A phenylalanine, set in a helical segment beside a surface made mostly of strands, marked the binding site on the target, a Rho guanine nucleotide exchange factor from Eubacteriales. The binder was a helical minibinder of 67 residues. All structures and effects on binding reported here came from computation, not experiment.

Target sequence: MTKDVLVTISGNQFATDEGAVEVVTTGTYYMKNGKHYVLYEVQSEANGPVTKNRVKFHDGHFEMTKKGEHNGFLSFDRDQKTTNIYQSPAGPLHVDVATSQLDFTEADTEISVKIKYALEINYQFISECEVDFKIRARAAE

Starting binder sequence: MSIREKIDEMIINLIKIVPLYNAFGFDNKKIKEAEKLLVALFRYKYNPEGNIEEILKQYEKFKKAQQ

Here is the predicted structure of the unmutated complex.
């Protein structure tokens, strides 16, 4: 895998179409202490504020951290339900994720992560969801 | 479907979308629009004053922009 990567995120909770791609962006990949790290940035407006996103995963665990004007966190763990609290202007949302599948495959130029999970918010089942996270090698530009 | 049931359905859909969109790095503008609708729906649910039609119109506009 190269340091410069193309990041693709898709999932059924983002669209009703068959596996519609929701995020396509460039990012940076590295490994540290047996864990995979992917960094990418999102900027909604030209010259506007930038959010910094970090994906970190290893066998049985996948997490996403977003820092900027609006912070975010979500994690997936094969062996336990994970919880985070989303602070909304309508009050806190208790987000629980019960992961039923968390598998990744590594090839020379591609890493793919497939996650299936049950989403609960404020202790109520909302839906079953799936996410495909993929990085592909690219030449530095 | 009653107005109360429609409001509850819209709240549930927005509660689902907001934390997921935020975690996966979606556009902050869309997230802020969803949060404003959520606040408006909660306010109307607990104090139904004024015209719900404007809230419904903005919700439908938000839904179409997602698709």

In the starting model, the binder's first helix set Phe24 against that phenylalanine, target Phe14, and against target Ile9, Met64 and Val131. Binder Asn22 and Asn28 hydrogen-bonded to target Lys66, while the second helix ran past target Pro89 and Ala90. Each trial was made from and compared with the working design, the best design up to that point.

In trial 1, due to I15E+F24Q+E35T, the predicted interaction was severely undermined. Binder Ile15 and Phe24 had made hydrophobic contacts, and Glu35 had hydrogen-bonded to target Tyr86. The variant could not be placed reliably. Polar side chains probably suited the hydrophobic sites poorly, although no single substitution could be blamed.

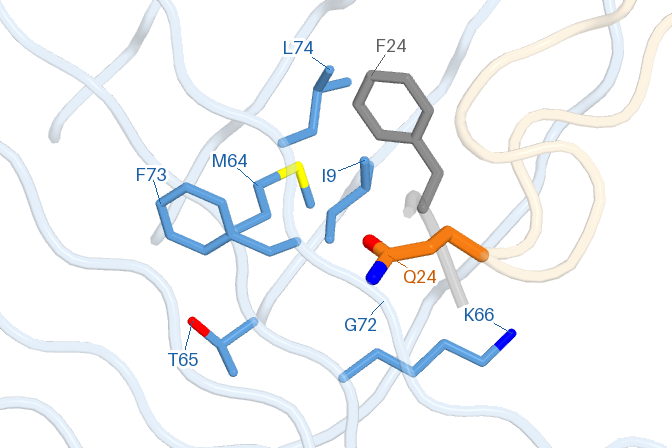
F24Q is shown near target Ile9, Met64 and Leu74, with the old side chain gray, the new one orange and target residues blue. In every panel, a dashed line is a polar contact in that particular model; some don't hold up in repeat predictions, and the text doesn't count them.

With D27S made in trial 2, the binder was predicted to bind about equally well. Binder Asp27, in the loop after the first helix, had hydrogen-bonded to target Ser44, which serine only grazed. That bond appeared to contribute little, and the working design was unchanged.

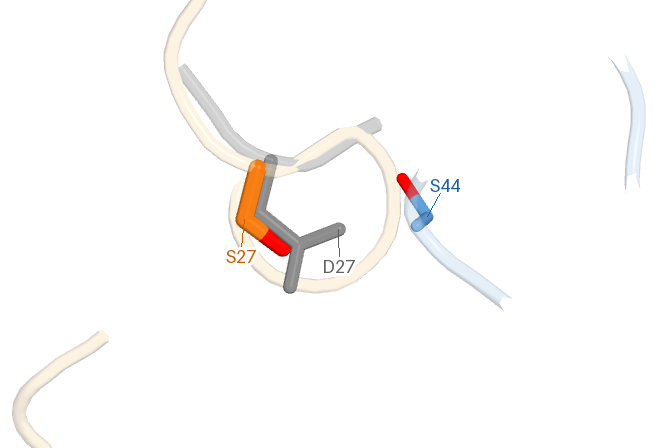
D27S is shown beside target Ser44.

Following V39W in trial 3, modelled binding was weaker. Binder Val39, on the second helix, had rested against target Pro89 and Ala90, and the variant gave no dependable pose. This target loop may have left too little room for an indole ring.

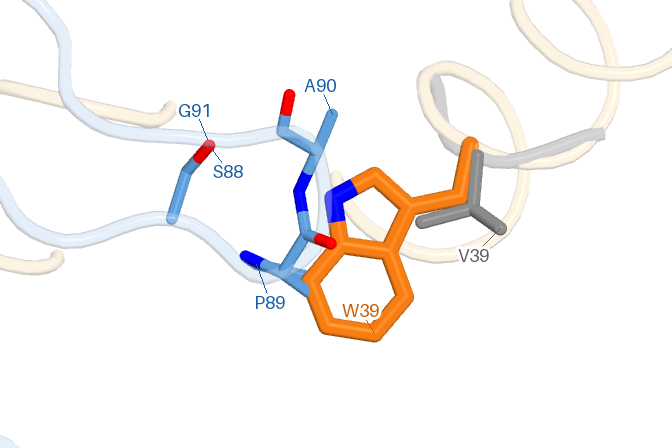
V39W, laid onto the earlier design's pose, is shown near target Ser88, Pro89, Ala90 and Gly91.

Under F26Q+I31T+E35Y in trial 4, the computed interaction was disfavoured. Binder Phe26 had contacted target Phe14 and Val23, binder Ile31 had sat at the margin, and binder Glu35 had bonded to target Tyr86. Losing the aromatic contact or the hydrogen bond could have been responsible, but the variant's placement was uncertain and the effects were inseparable.

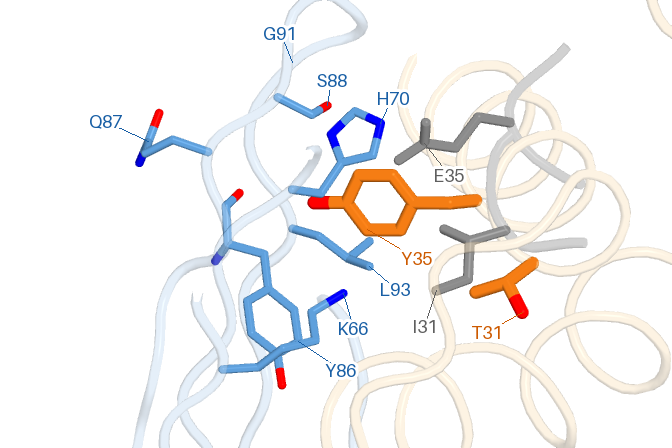
E35Y and I31T are shown near target Lys66, His70 and Tyr86.

In trial 5, V18K+L20D+A23Y made predicted binding far worse. These first-helix positions had lain against target Tyr86, Gln13 and Leu74, respectively, and no trustworthy complex emerged. New charges on a nonpolar helix face and a large ring in place of alanine were all plausible causes.

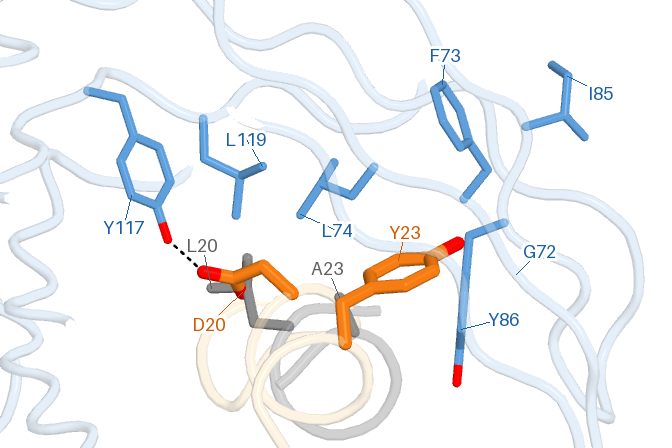
A23Y and L20D are shown near target Leu74, Tyr86, Tyr117 and Leu119.

Carrying L20R in trial 6, the modelled complex appeared less stable than that of the working design. Binder Leu20 had leaned on target Gln13, whereas the arginine variant lacked a reliable placement. Together with the aspartate in trial 5, this suggested that charge of either sign was unwelcome here.

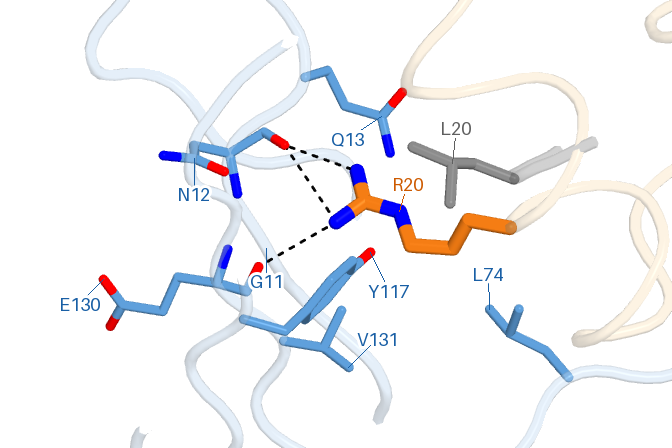
L20R is shown near target Gln13, Tyr117 and Val131.

In trial 7, I31L left the predicted interaction essentially undisturbed. Both isomers only brushed target Lys66 and Tyr86 from the second helix. Some contacts changed elsewhere, but this peripheral position seemed indifferent to branching, and the substitution was not kept.

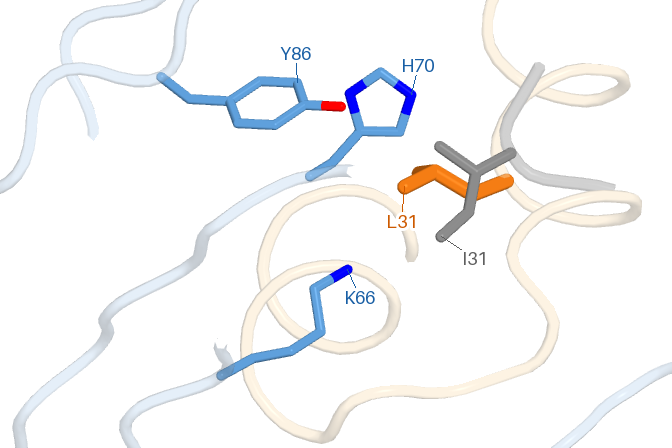
I31L is shown near target Lys66, His70 and Tyr86.

When D27H was made in trial 8, the binder was expected to bind about as well as before. Histidine gave up the hydrogen bond to target Ser44, again suggesting that it was dispensable. Binder Phe26 gained contact with target Thr25 and Tyr40, perhaps offsetting losses such as the bond from binder Asn28 to target Lys66. The working design retained Asp27.

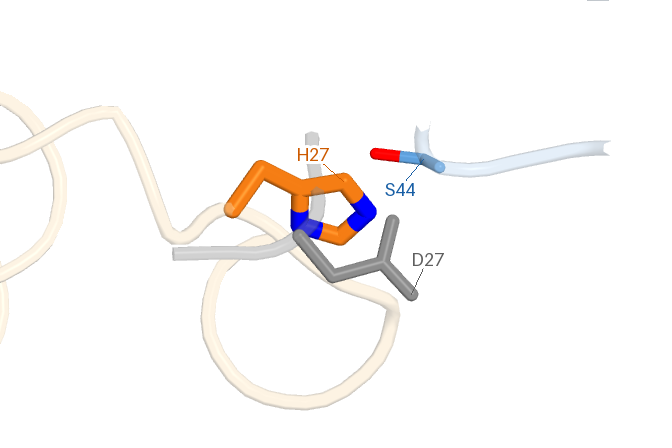
D27H is shown beside target Ser44.

After N22Y in trial 9, the binder was predicted to bind more weakly. Binder Asn22 had hydrogen-bonded to target Lys66 and the backbone of target Asn71 while touching target Tyr86. The variant's position was unresolved, but tyrosine was probably too long to reproduce the close polar contacts of a small amide.

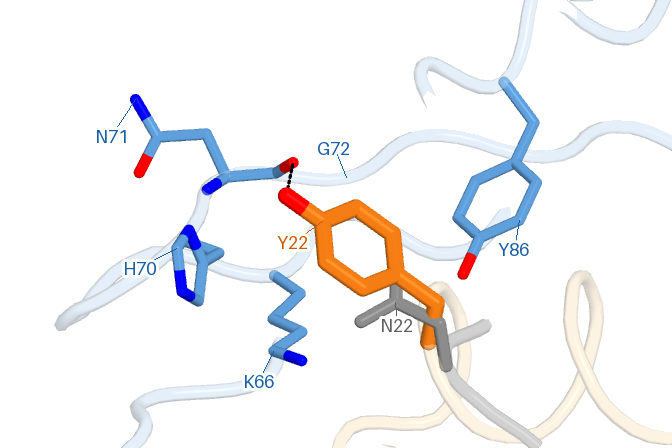
N22Y is shown near target Lys66, Asn71 and Tyr86.

Under P19V+A23G+N28E in trial 10, the computed interaction was favoured, and this variant became the working design. Where binder Asn28 had offered target Lys66 a hydrogen bond, Glu28 formed a salt bridge. It also hydrogen-bonded to target Thr51, His70 and the adjoining loop backbone, despite the like charge of target Glu69 nearby. Binder Val19 kept proline's contact with target Val95 and traded target Tyr86 for Ile121, while binder Gly23 largely withdrew from target Leu74. Charge pairing and the removal of a proline from the first helix may both have helped, but neither was tested alone.

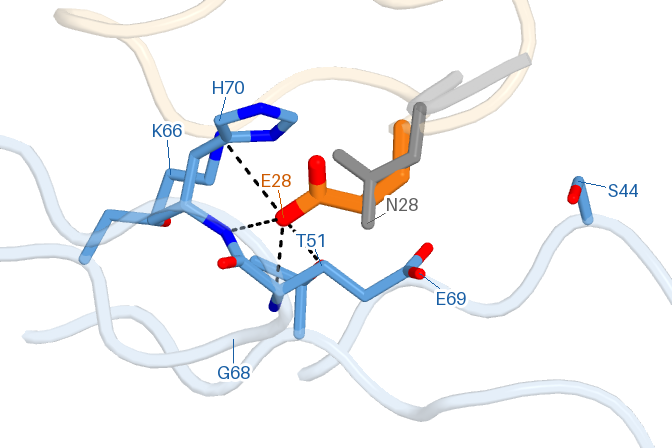
N28E is shown near target Thr51, Lys66, Glu69 and His70.

In trial 11, F24L made modelled binding far worse. Binder Phe24 had nestled among target Phe14, Met64, Leu74, Phe76 and Val131. Leucine preserved the backbone hydrogen bond to target Tyr40, but its side chain engaged only target Ile9 and Met64, and binder Val19 and Leu20 also lost contacts. Hydrophobicity alone seemed insufficient for a pocket that the larger, flat ring had filled.

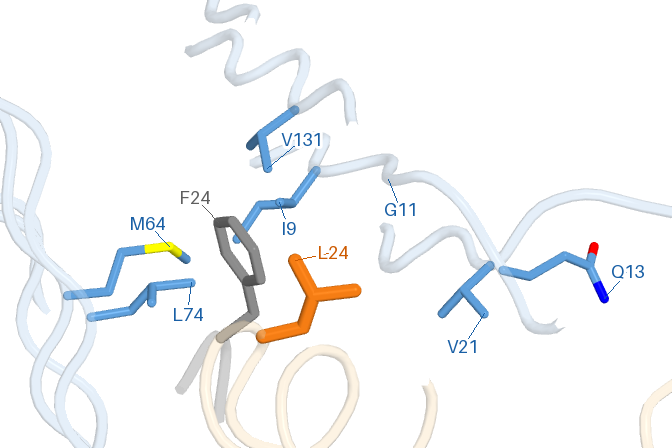
F24L is shown near target Ile9, Met64, Leu74 and Val131.

With L20F+I31A+K32I in trial 12, the predicted complex appeared less stable. The binder shifted, and its Phe20 lay toward target Gly11, Asn12, Val21 and Cys129, abandoning leucine's contacts with target Tyr117 and Leu119. Binder Ile32 touched target His70 but forfeited lysine's salt bridge to target Glu69, and binder Ala31 made no persistent contact. Either the displacement or the lost charge pair could have explained the decline.

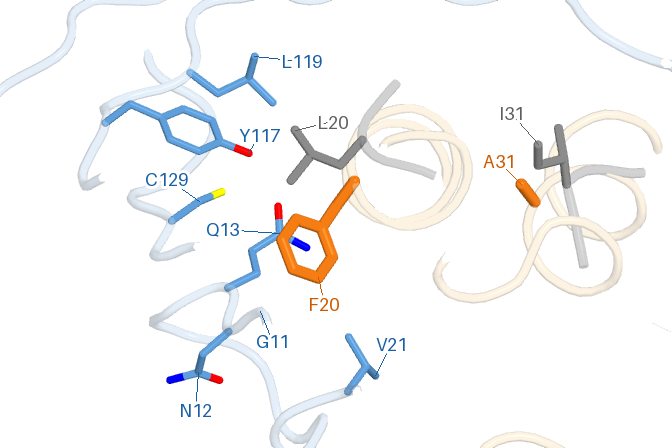
L20F and I31A are shown with target Gln13, Val21, Tyr117, Leu119 and Cys129.

In trial 13, due to I15M, the predicted interaction was reinforced, and the substitution entered the working design. Methionine met the same target residues as isoleucine, Leu93 and Ile121. Nearby, binder Ile12 gained contact with target Gln124 and binder Val19 with target Leu93, although binder Glu28 lost some loop contacts. The flexible, unbranched side chain may have let the first helix settle more closely.

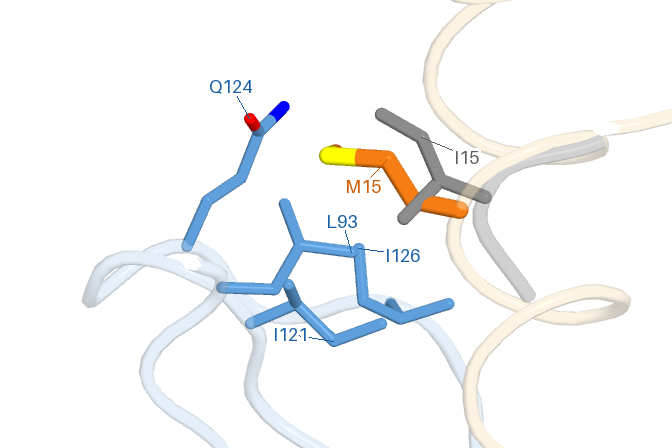
I15M is shown near target Leu93, Ile121, Gln124 and Ile126.

Once N13L+F24L+Q67N was made in trial 14, the binder was expected to bind worse. Binder position 13 stayed off the interface, and the terminal Asn67 picked up target Glu18. Binder Leu24 lost the ring's contacts with target Phe14, Leu74 and Phe76, as well as the backbone bond to target Tyr40. Given trial 11, F24L was the likeliest cause.

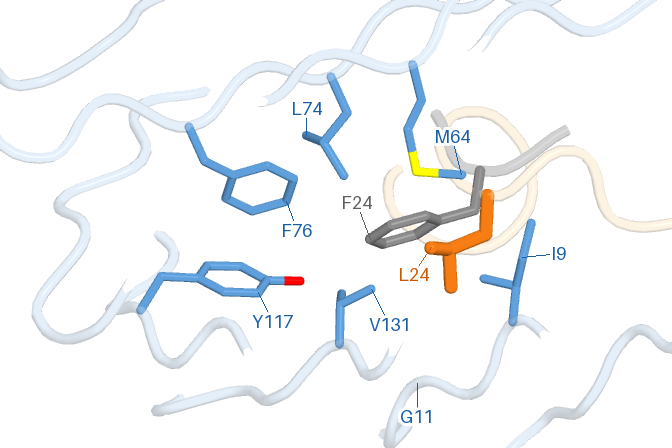
F24L is shown near target Met64, Leu74, Phe76 and Val131.

Following M15W+G25T+K63N in trial 15, computed binding was weaker. Binder Trp15 kept methionine's partners and added target Asn122. Binder Thr25 spread across target Val42, Thr51, Asn53 and Lys66, where glycine had made only a backbone bond to Asn53, and binder Asn63 lost lysine's faint contact with target Thr16 and Asp17. Elsewhere, binder Ile12 separated from target Gln124 and Ile126. Added bulk may have unseated the first helix, but the contacts did not clearly explain the result.

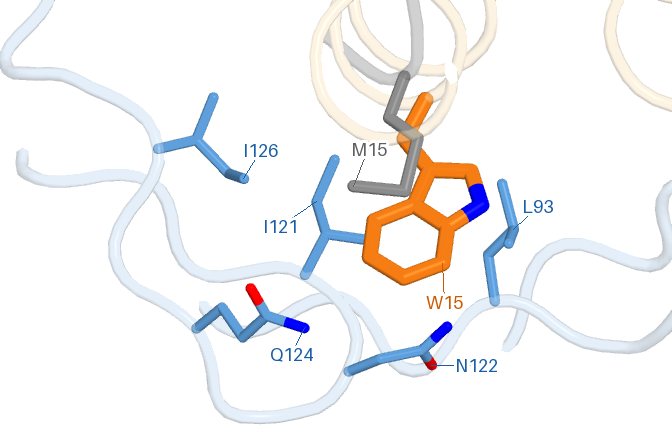
M15W is shown near target Leu93, Ile121 and Asn122.

Under Q67N in trial 16, the modelled interaction was largely unaffected, and the substitution was not kept. The binder's last residue went from no lasting contact to a glancing one with target Asp17. This supported the inference that Q67N had mattered little in trial 14.

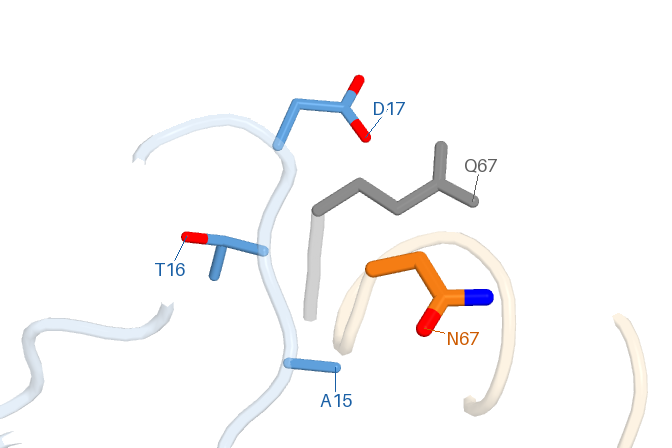
Q67N is shown near target Ala15, Thr16 and Asp17.

In trial 17, F26L made little difference to predicted binding and was not carried forward. Leucine in the binder's loop preserved the contacts with target Phe14 and Val23 but no longer reached target Ile9. Unlike binder position 24, this site apparently accepted an aliphatic side chain in place of a ring.

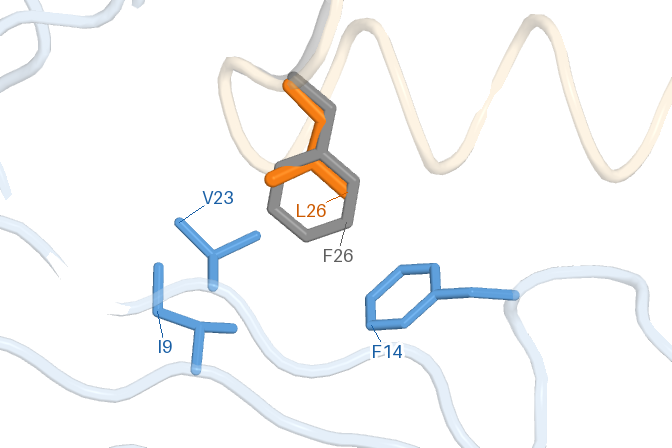
F26L is shown near target Ile9, Phe14 and Val23.

The best design overall carried I15M+P19V+A23G+N28E, from trials 10 and 13. It was predicted to bind far better than the starting design, and its interface was modelled with moderate confidence.

Final binder sequence: MSIREKIDEMIINLMKIVVLYNGFGFDEKKIKEAEKLLVALFRYKYNPEGNIEEILKQYEKFKKAQQ

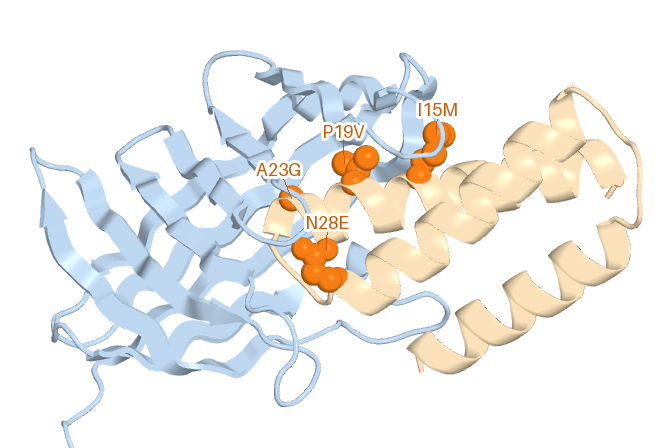
The final complex is shown with the target pale blue, the binder pale orange and the side chains that differ from the start as orange spheres.

Overall, the predictions favoured a binder whose first helix presented a closely fitted hydrophobic face. The clearest preference was for phenylalanine at binder position 24, in the pocket formed by target Phe14, Met64, Leu74, Phe76 and Val131. Methionine was preferred at position 15, against target Leu93 and Ile121, and leucine suited position 20, against target Tyr117 and Leu119. At the polar edge, the favoured design engaged target Lys66 through binder Asn22 and Glu28, and it retained binder Lys32 opposite target Glu69 and binder Glu35 opposite target Tyr86. Binder Val19, Gly23 and Glu28 were supported only as a set.

Binder positions 26 and 31 tolerated leucine, and positions 27 and 67 tolerated the polar alternatives tried. The predictions argued against a smaller side chain at position 24, a charge at position 20, and a bulky aromatic residue at position 22 or 39. Combined substitutions also cautioned, less directly, against polar residues on the hydrophobic face and extra bulk at positions 15, 20, 23 and 25.